Side-chain replacements in a minibinder against a bacterial GTP pyrophosphokinase

The target was a bacterial GTP pyrophosphokinase, possibly a single domain of it, with this sequence: MRIDFFKNHIFAFTPKGDIIDFPEEATPVDFAYAIHSEVGNRTMGAKADGNIVPLNYNIKNGQVIEILTSKENKKPSRDWLRFVKTSLAKSHIKKAIKESGLA

The starting design was a 92-residue minibinder: SKAARIYRRVLNRRLRTASRLKNLLEEIEENGDEELSEEEAEKLKRRLYKIYAQLWNLAAEKSDYFTERQAKRVIRVLKDVARLIKKIVRAQ

The predicted pose of the binder on its target:
């Protein structure tokens, strides 16, 4: 890791206090998949510092991000691929969409 | 430059604060007779968050003023602080 990393990356907290870092412009969907693939897949909404935000919201440095999940198995939206920033989120979304299309 | 001396001094102070918190946690772990209360753990966690954010923001905004040695140390210390936070979070 080089020091320039911090110029184009952000970090955010979970409500429990874990720290996760991302490229700039990362979204709550990116955050959700960083926690766990099932959290990502079940994402219904998000809060940033206690305020409801859209799923394409760009997380600001140092925010507390809470992911609101469905209790039911929920499938990610294909539209999420238009705004997620991380390869992890992209990979999981594509996989979940492919599996649902085969089912 | 004068700005470089100021920000290097600020950085060194922040790095010392991080080291003191790390040493405190190591001493607590070595003393098996005492566990952190929930309140004490929360206070320590908040201090670690604060120093993490201060170092991150300094690296993001002022790293052009760091020496090569300081840049390497900041990266190492941020990783250490993140690990310490995870330890506290997982113990709760």
């Amino acid at each position: 890791m080089r020091i320039d990393f911090f110029k184009n990356h952000i970090f955010a907290f979970t409500p429990k206090g874990d720290i996760i870092d991302f490229p700039e412009e990362a979204t709550p969907v990116d955050f959700a998949y960083a926690i766990h693939s099932e959290v990502g897949n079940r994402t219904m909404g998000a809060k940033a510092d206690g305020n409801i935000v859209p799923l394409n919201y760009n997380i600001k440095n140092g925010q507390v991000i809470e992911i609101l999940t469905s209790k039911e198995n929920k499938k990610p939206s294909r539209d999420w691929l238009r705004f997620v920033k991380t390869s992890l989120a992209k990979s999981h979304i594509k996989k979940a969409i492919k599996e649902s299309g085969l089912a | 430059s004068k700005a470089a001396r100021i920000y290097r001094r600020v950085l060194n102070r922040r790095l010392r604060t991080a080291s003191r918190l790390k040493n405190l946690l190591e001493e607590i772990e070595e003393n098996g007779d005492e566990e952190l209360s929930e309140e004490e753990a929360e206070k320590l966690k908040r201090r670690l968050y604060k120093i993490y954010a201060q170092l991150w923001n300094l690296a993001a905004e002022k790293s052009d003023y760091f020496t090569e040695r300081q840049a390497k140390r900041v990266i190492r210390v941020l990783k250490d602080v993140a690990r310490l936070i995870k330890k506290i979070v997982r113990a709760q």

All structures and binding effects described here were computed, not measured.

The first mutant was A53M, in the binder's second helix, where Ala53 only grazed the target's Phe11. It ranked lower than the starting design, which remained the reference. Methionine reached both Phe11 and Gly62 of the target, and binder Ile85 gained contact with target Gly17. However, binder Tyr49 lost its hydrogen bond to the Gly17 backbone, and binder Trp56 drew away from target Asp21. The longer side chain probably won its contacts by displacing its neighbors.

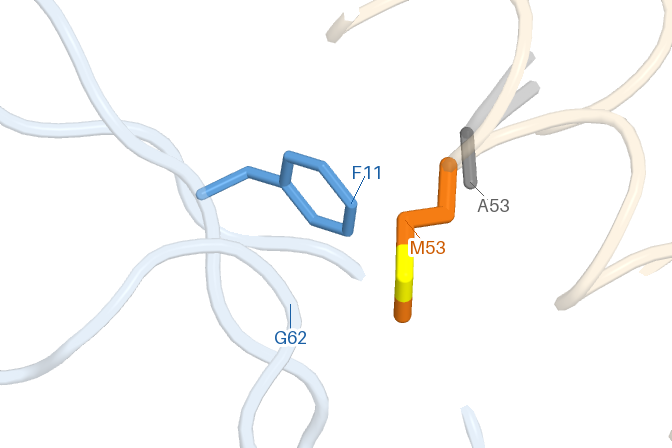
A53M beside target Phe11 and Gly62, with the old side chain in gray, the new one in orange and the target's residues in blue. In every panel, a dashed line is a polar contact in that particular model; some don't hold up in repeat predictions, and the text doesn't count them.

D64E lengthened an acidic side chain in the second helix that formed a salt bridge with the target's Lys7. This mutant was expected to be a much weaker binder, and no reliable complex was obtained for it. Glutamate keeps the charge and adds just one methylene group, so the reach of the side chain may matter here, but there were no dependable contacts to explain so large a drop.

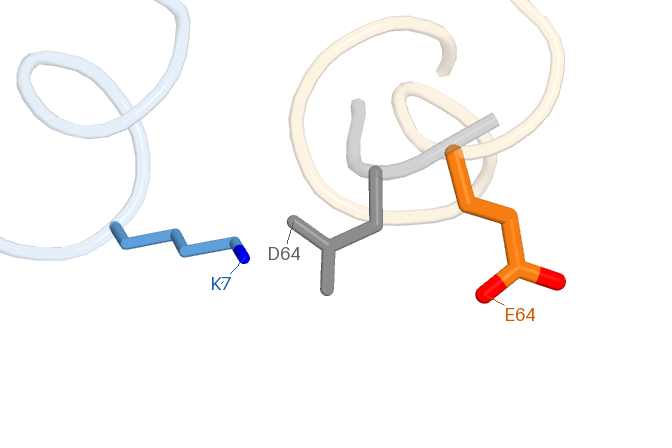
D64E with target Lys7.

Y49Q+A71Q placed a glutamine in each of the two contacting helices. Tyr49, in the second, lay against target Phe13 and Gly17 and hydrogen-bonded to the Gly17 backbone, while Ala71, in the third, touched target Ile3. The pair ranked far higher and became the reference. Gln49 kept the hydrogen bond and the Phe13 contact but no longer pressed against Gly17, and Gln71 still met Ile3. Elsewhere, binder Val89 gained contact with target Asp18, and binder Phe66 left Ile3. A slim, flexible hydrogen-bonding group may fit beside the Gly17 backbone more easily than a ring, although the gain could not be assigned to either replacement alone.

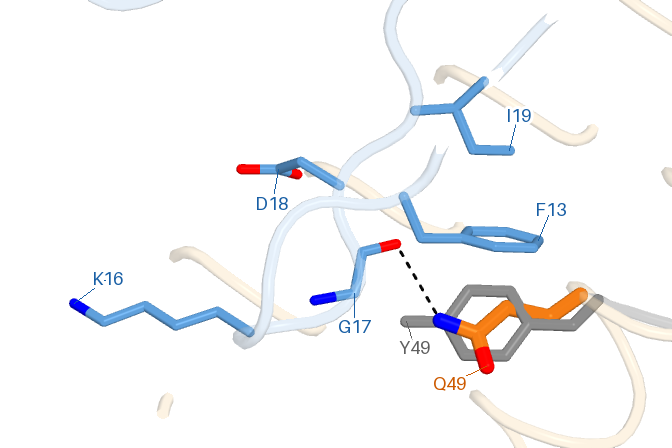
Y49Q with target Phe13, Lys16, Gly17, Asp18 and Ile19.

Q49F put a phenyl ring in place of the glutamine that touched target Phe13 and hydrogen-bonded to the Gly17 backbone. The result was expected to be a much weaker binder than the reference. Phe49 rested against Phe13 and Gly17 as tyrosine had, but it had no polar group for the hydrogen bond, and binder Val89 lost target Asp18. Since both tyrosine and glutamine made that bond, the likely lesson was that nonpolar contact could not substitute for it.

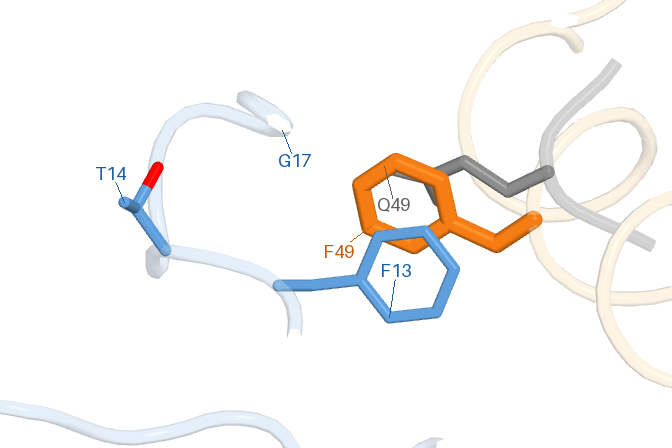
Q49F with target Phe13, Thr14 and Gly17.

In L78I, a third-helix leucine that touched the target's Phe6 was exchanged for its isomer. The mutant ranked higher and was carried forward as the reference, together with both glutamines. Ile78 still touched Phe6, and the new contacts appeared elsewhere: binder Ala53 settled against target Phe11, binder Lys79 reached target Met1, and binder Lys86 formed a salt bridge with target Asp18. Isoleucine branches closer to the backbone than leucine, and that change of shape may have let the helices sit a little more snugly on the target.

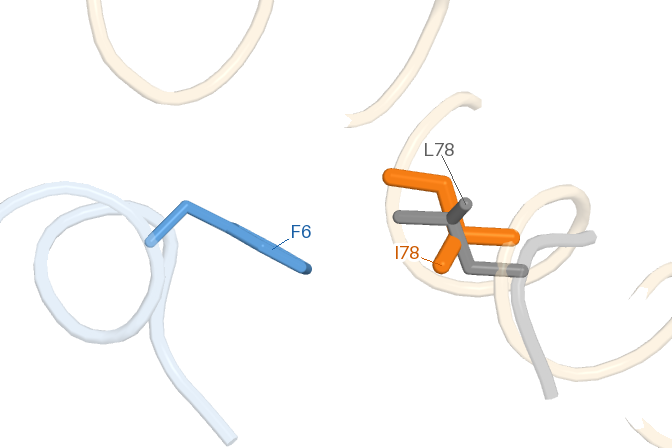
L78I with target Phe6.

A53Y+A60W introduced large aromatic side chains at two alanines of the second helix, which touched target Phe11 and Phe6, respectively. It ranked far below the reference. Tyr53 contacted Phe11 and Gly62 of the target, while Trp60 contacted Phe6 and Lys7 and hydrogen-bonded to the Lys7 backbone. Binder Lys86 also gained a hydrogen bond to the backbone of target Ile19. These additions did not account for the decline. Crowding was plausible, given the earlier methionine at position 53, but the effects of the two rings could not be separated.

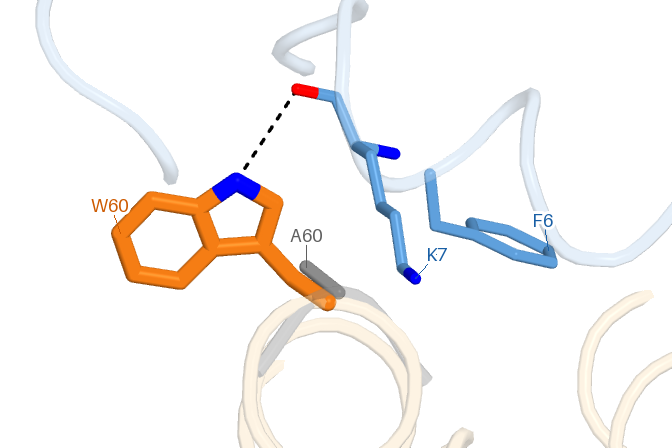
A60W with target Phe6 and Lys7.

A59F enlarged another second-helix alanine in contact with the target's Phe6. A weaker binder was expected, and the reference stayed. Phe59 touched the same ring, but its surroundings rearranged. Binder Ser63 traded its contact with target Ile3 for a hydrogen bond to target Lys7, and binder Gln71 gained contact with Phe6 and a hydrogen bond to the backbone of target Arg2. Meanwhile, binder Asp64 lost its salt bridge to Lys7, and binder Ile75 lost Arg2. The added bulk seemed to push the target's N-terminal segment into a less favorable fit.

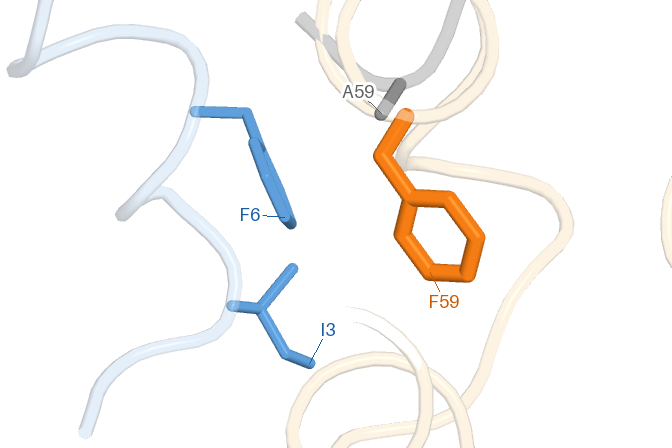
A59F with target Ile3 and Phe6.

Y52R replaced the second-helix tyrosine that lay against Phe11 and Ile19, both on target strands. The mutant ranked much lower, and the prediction could not place it reliably on the target. A flexible, positively charged side chain was probably a poor substitute for a ring on this hydrophobic patch, where its charge would be costly to bury.

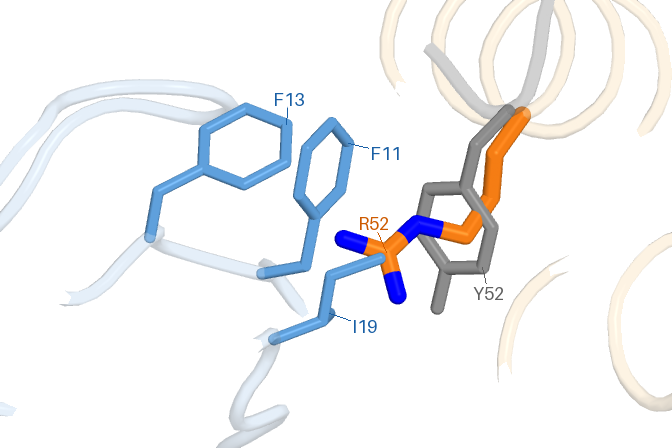
Y52R overlaid on the reference's pose, with target Phe11, Phe13 and Ile19.

A60L changed only the alanine at position 60, which touched target Phe6. Its ranking fell below that of the reference. Leu60 kept Phe6 and extended to target Lys7, with no contacts lost elsewhere, so the contacts alone gave no reason for the fall. Both leucine and tryptophan had now reached Lys7 in lower-ranking designs, which suggested that the helix lay too close to the target here to benefit from a larger side chain.

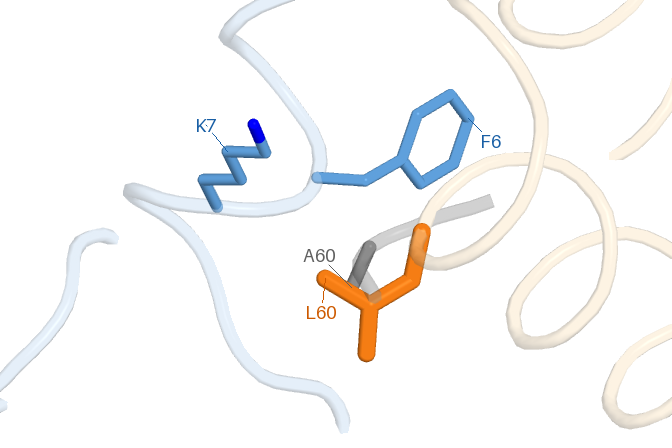
A60L with target Phe6 and Lys7.

Q71E turned the third-helix amide that touched target Ile3 into a carboxylate of nearly the same shape. It ranked about level with the reference, which was retained. Glu71 kept the Ile3 contact, presumably through the methylene groups that the two residues share. The salt bridge between binder Lys86 and target Asp18 disappeared without an evident penalty, suggesting that it was not essential.

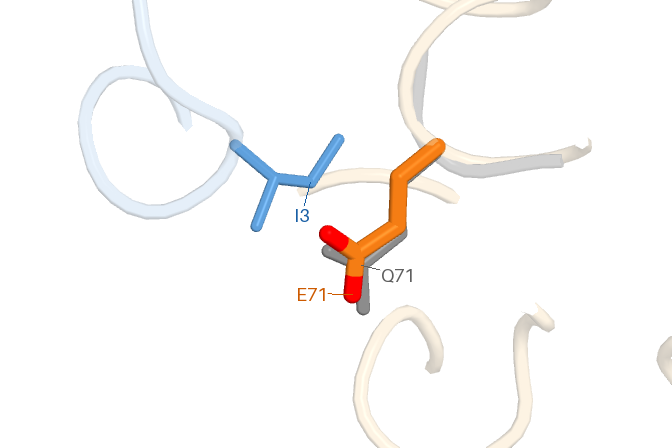
Q71E with target Ile3.

S63I made a small, polar contact with the target's Ile3 larger and hydrophobic, near the end of the second helix. This mutant was expected to be a weaker binder. Ile63 still touched Ile3, but binder Asp64 and Lys86 lost their salt bridges to target Lys7 and Asp18, and binder Ile75 lost target Arg2. The losses at Lys7 and Arg2 repeated those seen with A59F, again pointing to limited room beside the target's N-terminal segment.

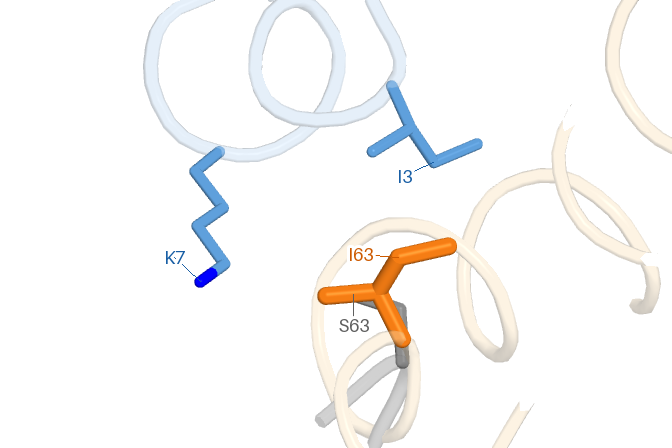
S63I with target Ile3 and Lys7.

K45H+I85H altered both helices near the target's Lys16 loop. Binder Lys45 had hydrogen-bonded to the Lys16 backbone, and binder Ile85 had rested against target Ile19. The double mutant ranked far lower. His45 made only glancing contact with Lys16 and Gly17 and lacked the hydrogen bond. His85 touched Gly17 and Ile19 and hydrogen-bonded to the Gly17 backbone, while binder Gln49 lost its own bond to that backbone. Binder Lys86 and Val89 both parted from target Asp18. One histidine may have been too short to replace lysine and the other may have competed with Gln49, but neither was tested alone.

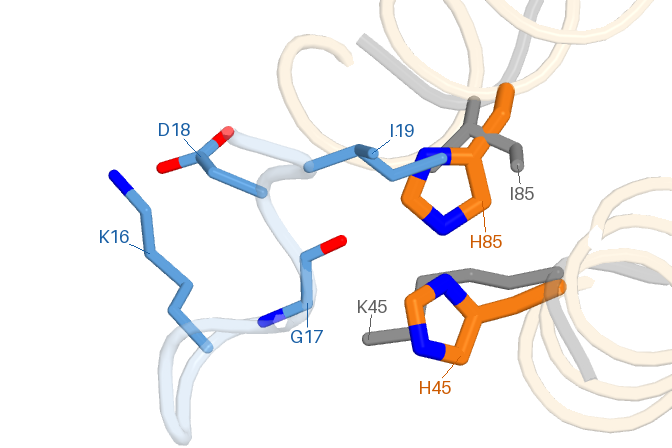
K45H+I85H with target Lys16, Gly17, Asp18 and Ile19.

A59D put a negative charge where the binder's alanine met target Phe6. It was expected to be a far weaker binder and gave no trustworthy bound arrangement. A carboxylate against a phenyl ring would give up water with little in return, and aspartate also favors helices less than alanine does. Together with the phenylalanine result, this suggested that position 59 needed to be both small and nonpolar.

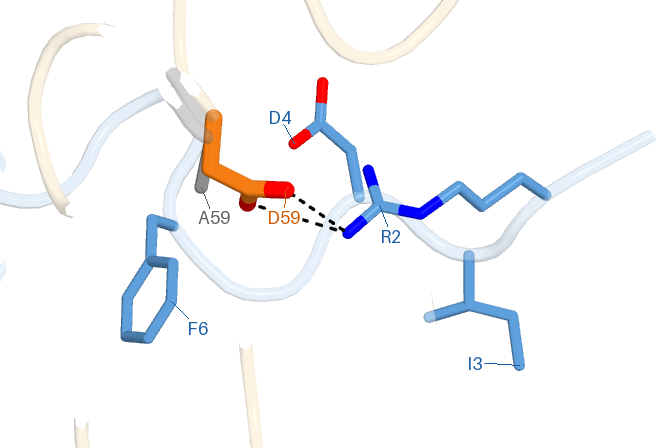
A59D with target Arg2, Ile3, Asp4 and Phe6.

A59S+K79L added a hydroxyl at the same Phe6 contact and removed the charge from binder Lys79, which touched target Met1 from the third helix. The pair ranked far below the reference, and its position on the target was uncertain. Even a small polar group beside Phe6 may have been unfavorable, in line with the aspartate result, but the leucine could also have been responsible.

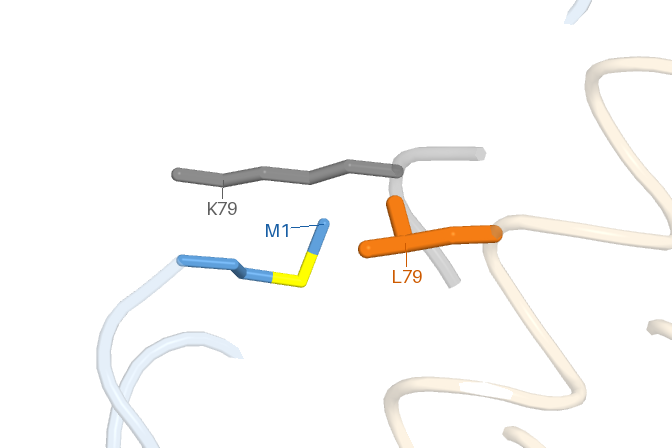
K79L with target Met1.

W56Y+I78L exchanged the central tryptophan of the second helix for tyrosine and restored the original leucine in the third. Trp56 had spanned target Phe5, Phe6, His9, Ile10, Phe11 and Asp21, and Ile78 had touched Phe6. A much weaker binder was expected from this combination. Tyr56 lost Phe5 and Asp21, kept the others and gained target Asn61, while Leu78 stayed against Phe6. Binder Ile85 lost target Ile19, and binder Lys86 lost its salt bridge to target Asp18. Undoing L78I probably explained part of the decline, and tyrosine's smaller ring system may have added to it.

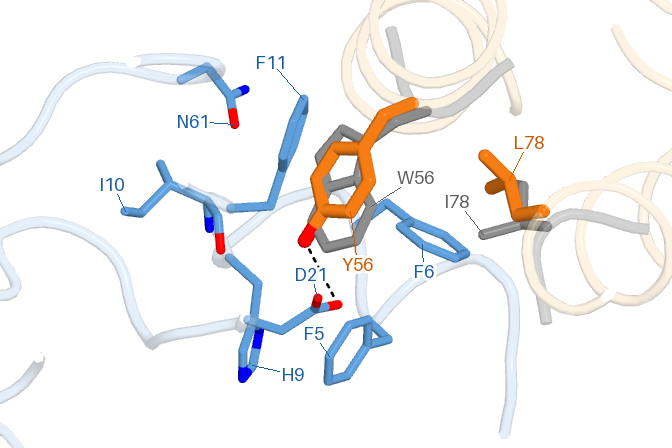
W56Y+I78L with target Phe5, Phe6, His9, Ile10, Phe11, Asp21 and Asn61.

A53G removed the methyl group through which binder Ala53 touched target Phe11. The ranking was essentially unchanged, and the reference was kept. Gly53 only brushed Phe11, and no other contacts changed. The methyl contact apparently contributed little, so the preference at this position seemed to be mainly for a lack of bulk.

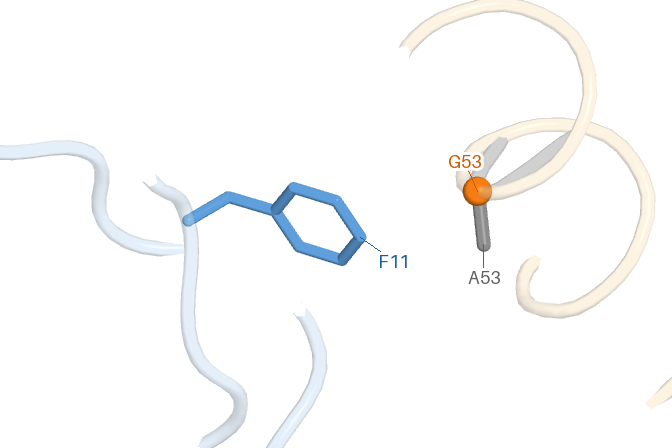
A53G with target Phe11.

Y52W offered a larger aromatic side chain to target Phe11 and Ile19, the partners of binder Tyr52. This mutant ranked far lower, with no dependable model of the complex. Aromatic character was evidently not sufficient. With arginine also disfavored, the site probably required something close to the size and shape of tyrosine, although the uncertain structures could not show why.

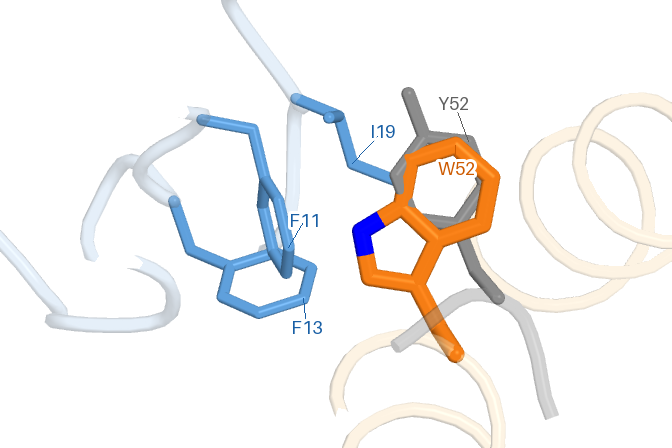
Y52W with target Phe11, Phe13 and Ile19.

V89E introduced an acid near the end of the third helix, where valine lay against target Lys16, Gly17 and Asp18. The mutant was expected to be a much weaker binder. Glu89 touched Lys16 and Asp18 and hydrogen-bonded to the Asp18 backbone, but it lost Gly17 and brought its charge close to that of Asp18. Binder Lys86 also lost its salt bridge to Asp18. Because that bridge had seemed dispensable in Q71E, repulsion between the acids and the loss of valine's nonpolar fit were the likelier causes.

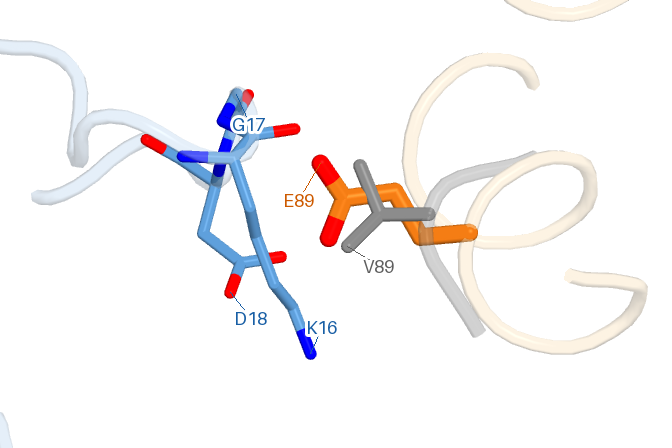
V89E with target Lys16, Gly17 and Asp18.

W56V reduced the binder's tryptophan, with its broad contact across target Phe5, Phe6, His9, Ile10, Phe11 and Asp21, to a small branched side chain. It ranked far beneath the reference. Val56 reached only Phe6 and Phe11, and binder Ile75 also lost Phe6. Hydrophobicity alone did not appear to be enough, and the full breadth of the indole was probably needed to fill this site and support the packing around it.

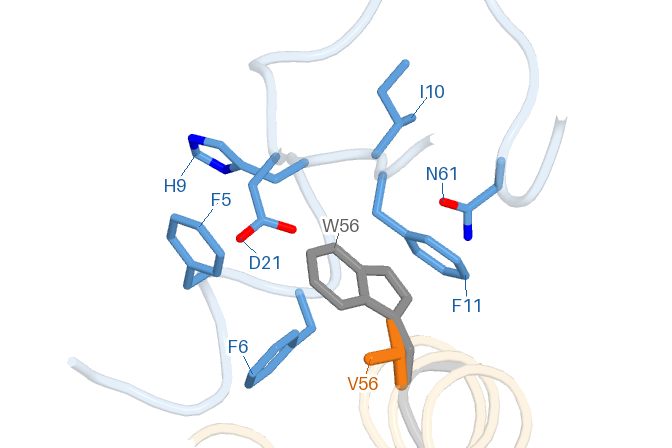
W56V with target Phe5, Phe6, His9, Ile10, Phe11, Asp21 and Asn61.

The best design overall was Y49Q+A71Q+L78I. It had a confidently modelled interface and was expected to be a much stronger binder than the starting design. Its sequence was: SKAARIYRRVLNRRLRTASRLKNLLEEIEENGDEELSEEEAEKLKRRLQKIYAQLWNLAAEKSDYFTERQQKRVIRVIKDVARLIKKIVRAQ

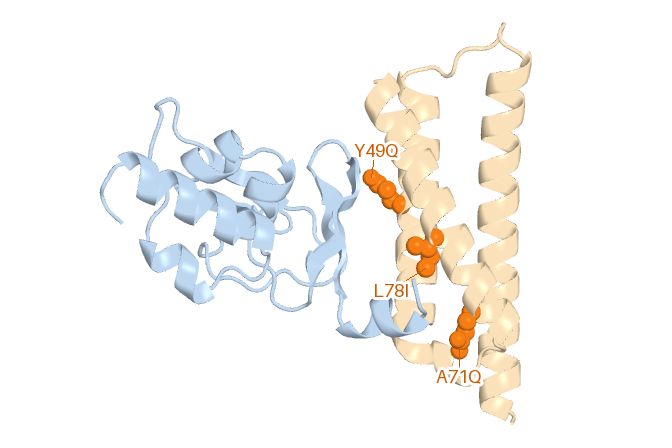
The final complex, with the target in pale blue, the binder in pale orange and the side chains that differ from the start as orange spheres.

For this target, the predictions favored two helices fitted closely over a hydrophobic surface formed by its Ile3, Phe6, Phe11 and Ile19. On the binder, the center called for tryptophan at 56 and tyrosine at 52, with isoleucine preferred to leucine at 78, against target Phe6. Small side chains suited the surrounding positions: alanine or glycine at 53, alanine at 59 and 60, and serine at 63. Position 71 accepted glutamine or glutamate against target Ile3.

At the edges, the favored designs had a hydrogen-bonding side chain at binder position 49 for the target's Gly17 backbone, glutamine in the best of them, along with aspartate at 64 for target Lys7 and valine at 89 beside target Asp18. Binder Lys45 and Ile85 were also best retained, though they were only tested together. The predictions argued against extra bulk at the small positions, a charge at 52 or 59, a longer acid at 64, and an acid at 89 facing the target's Asp18. Enlarging a side chain often added contacts yet lowered the ranking, so the predictions appeared to reward a close fit more than added reach.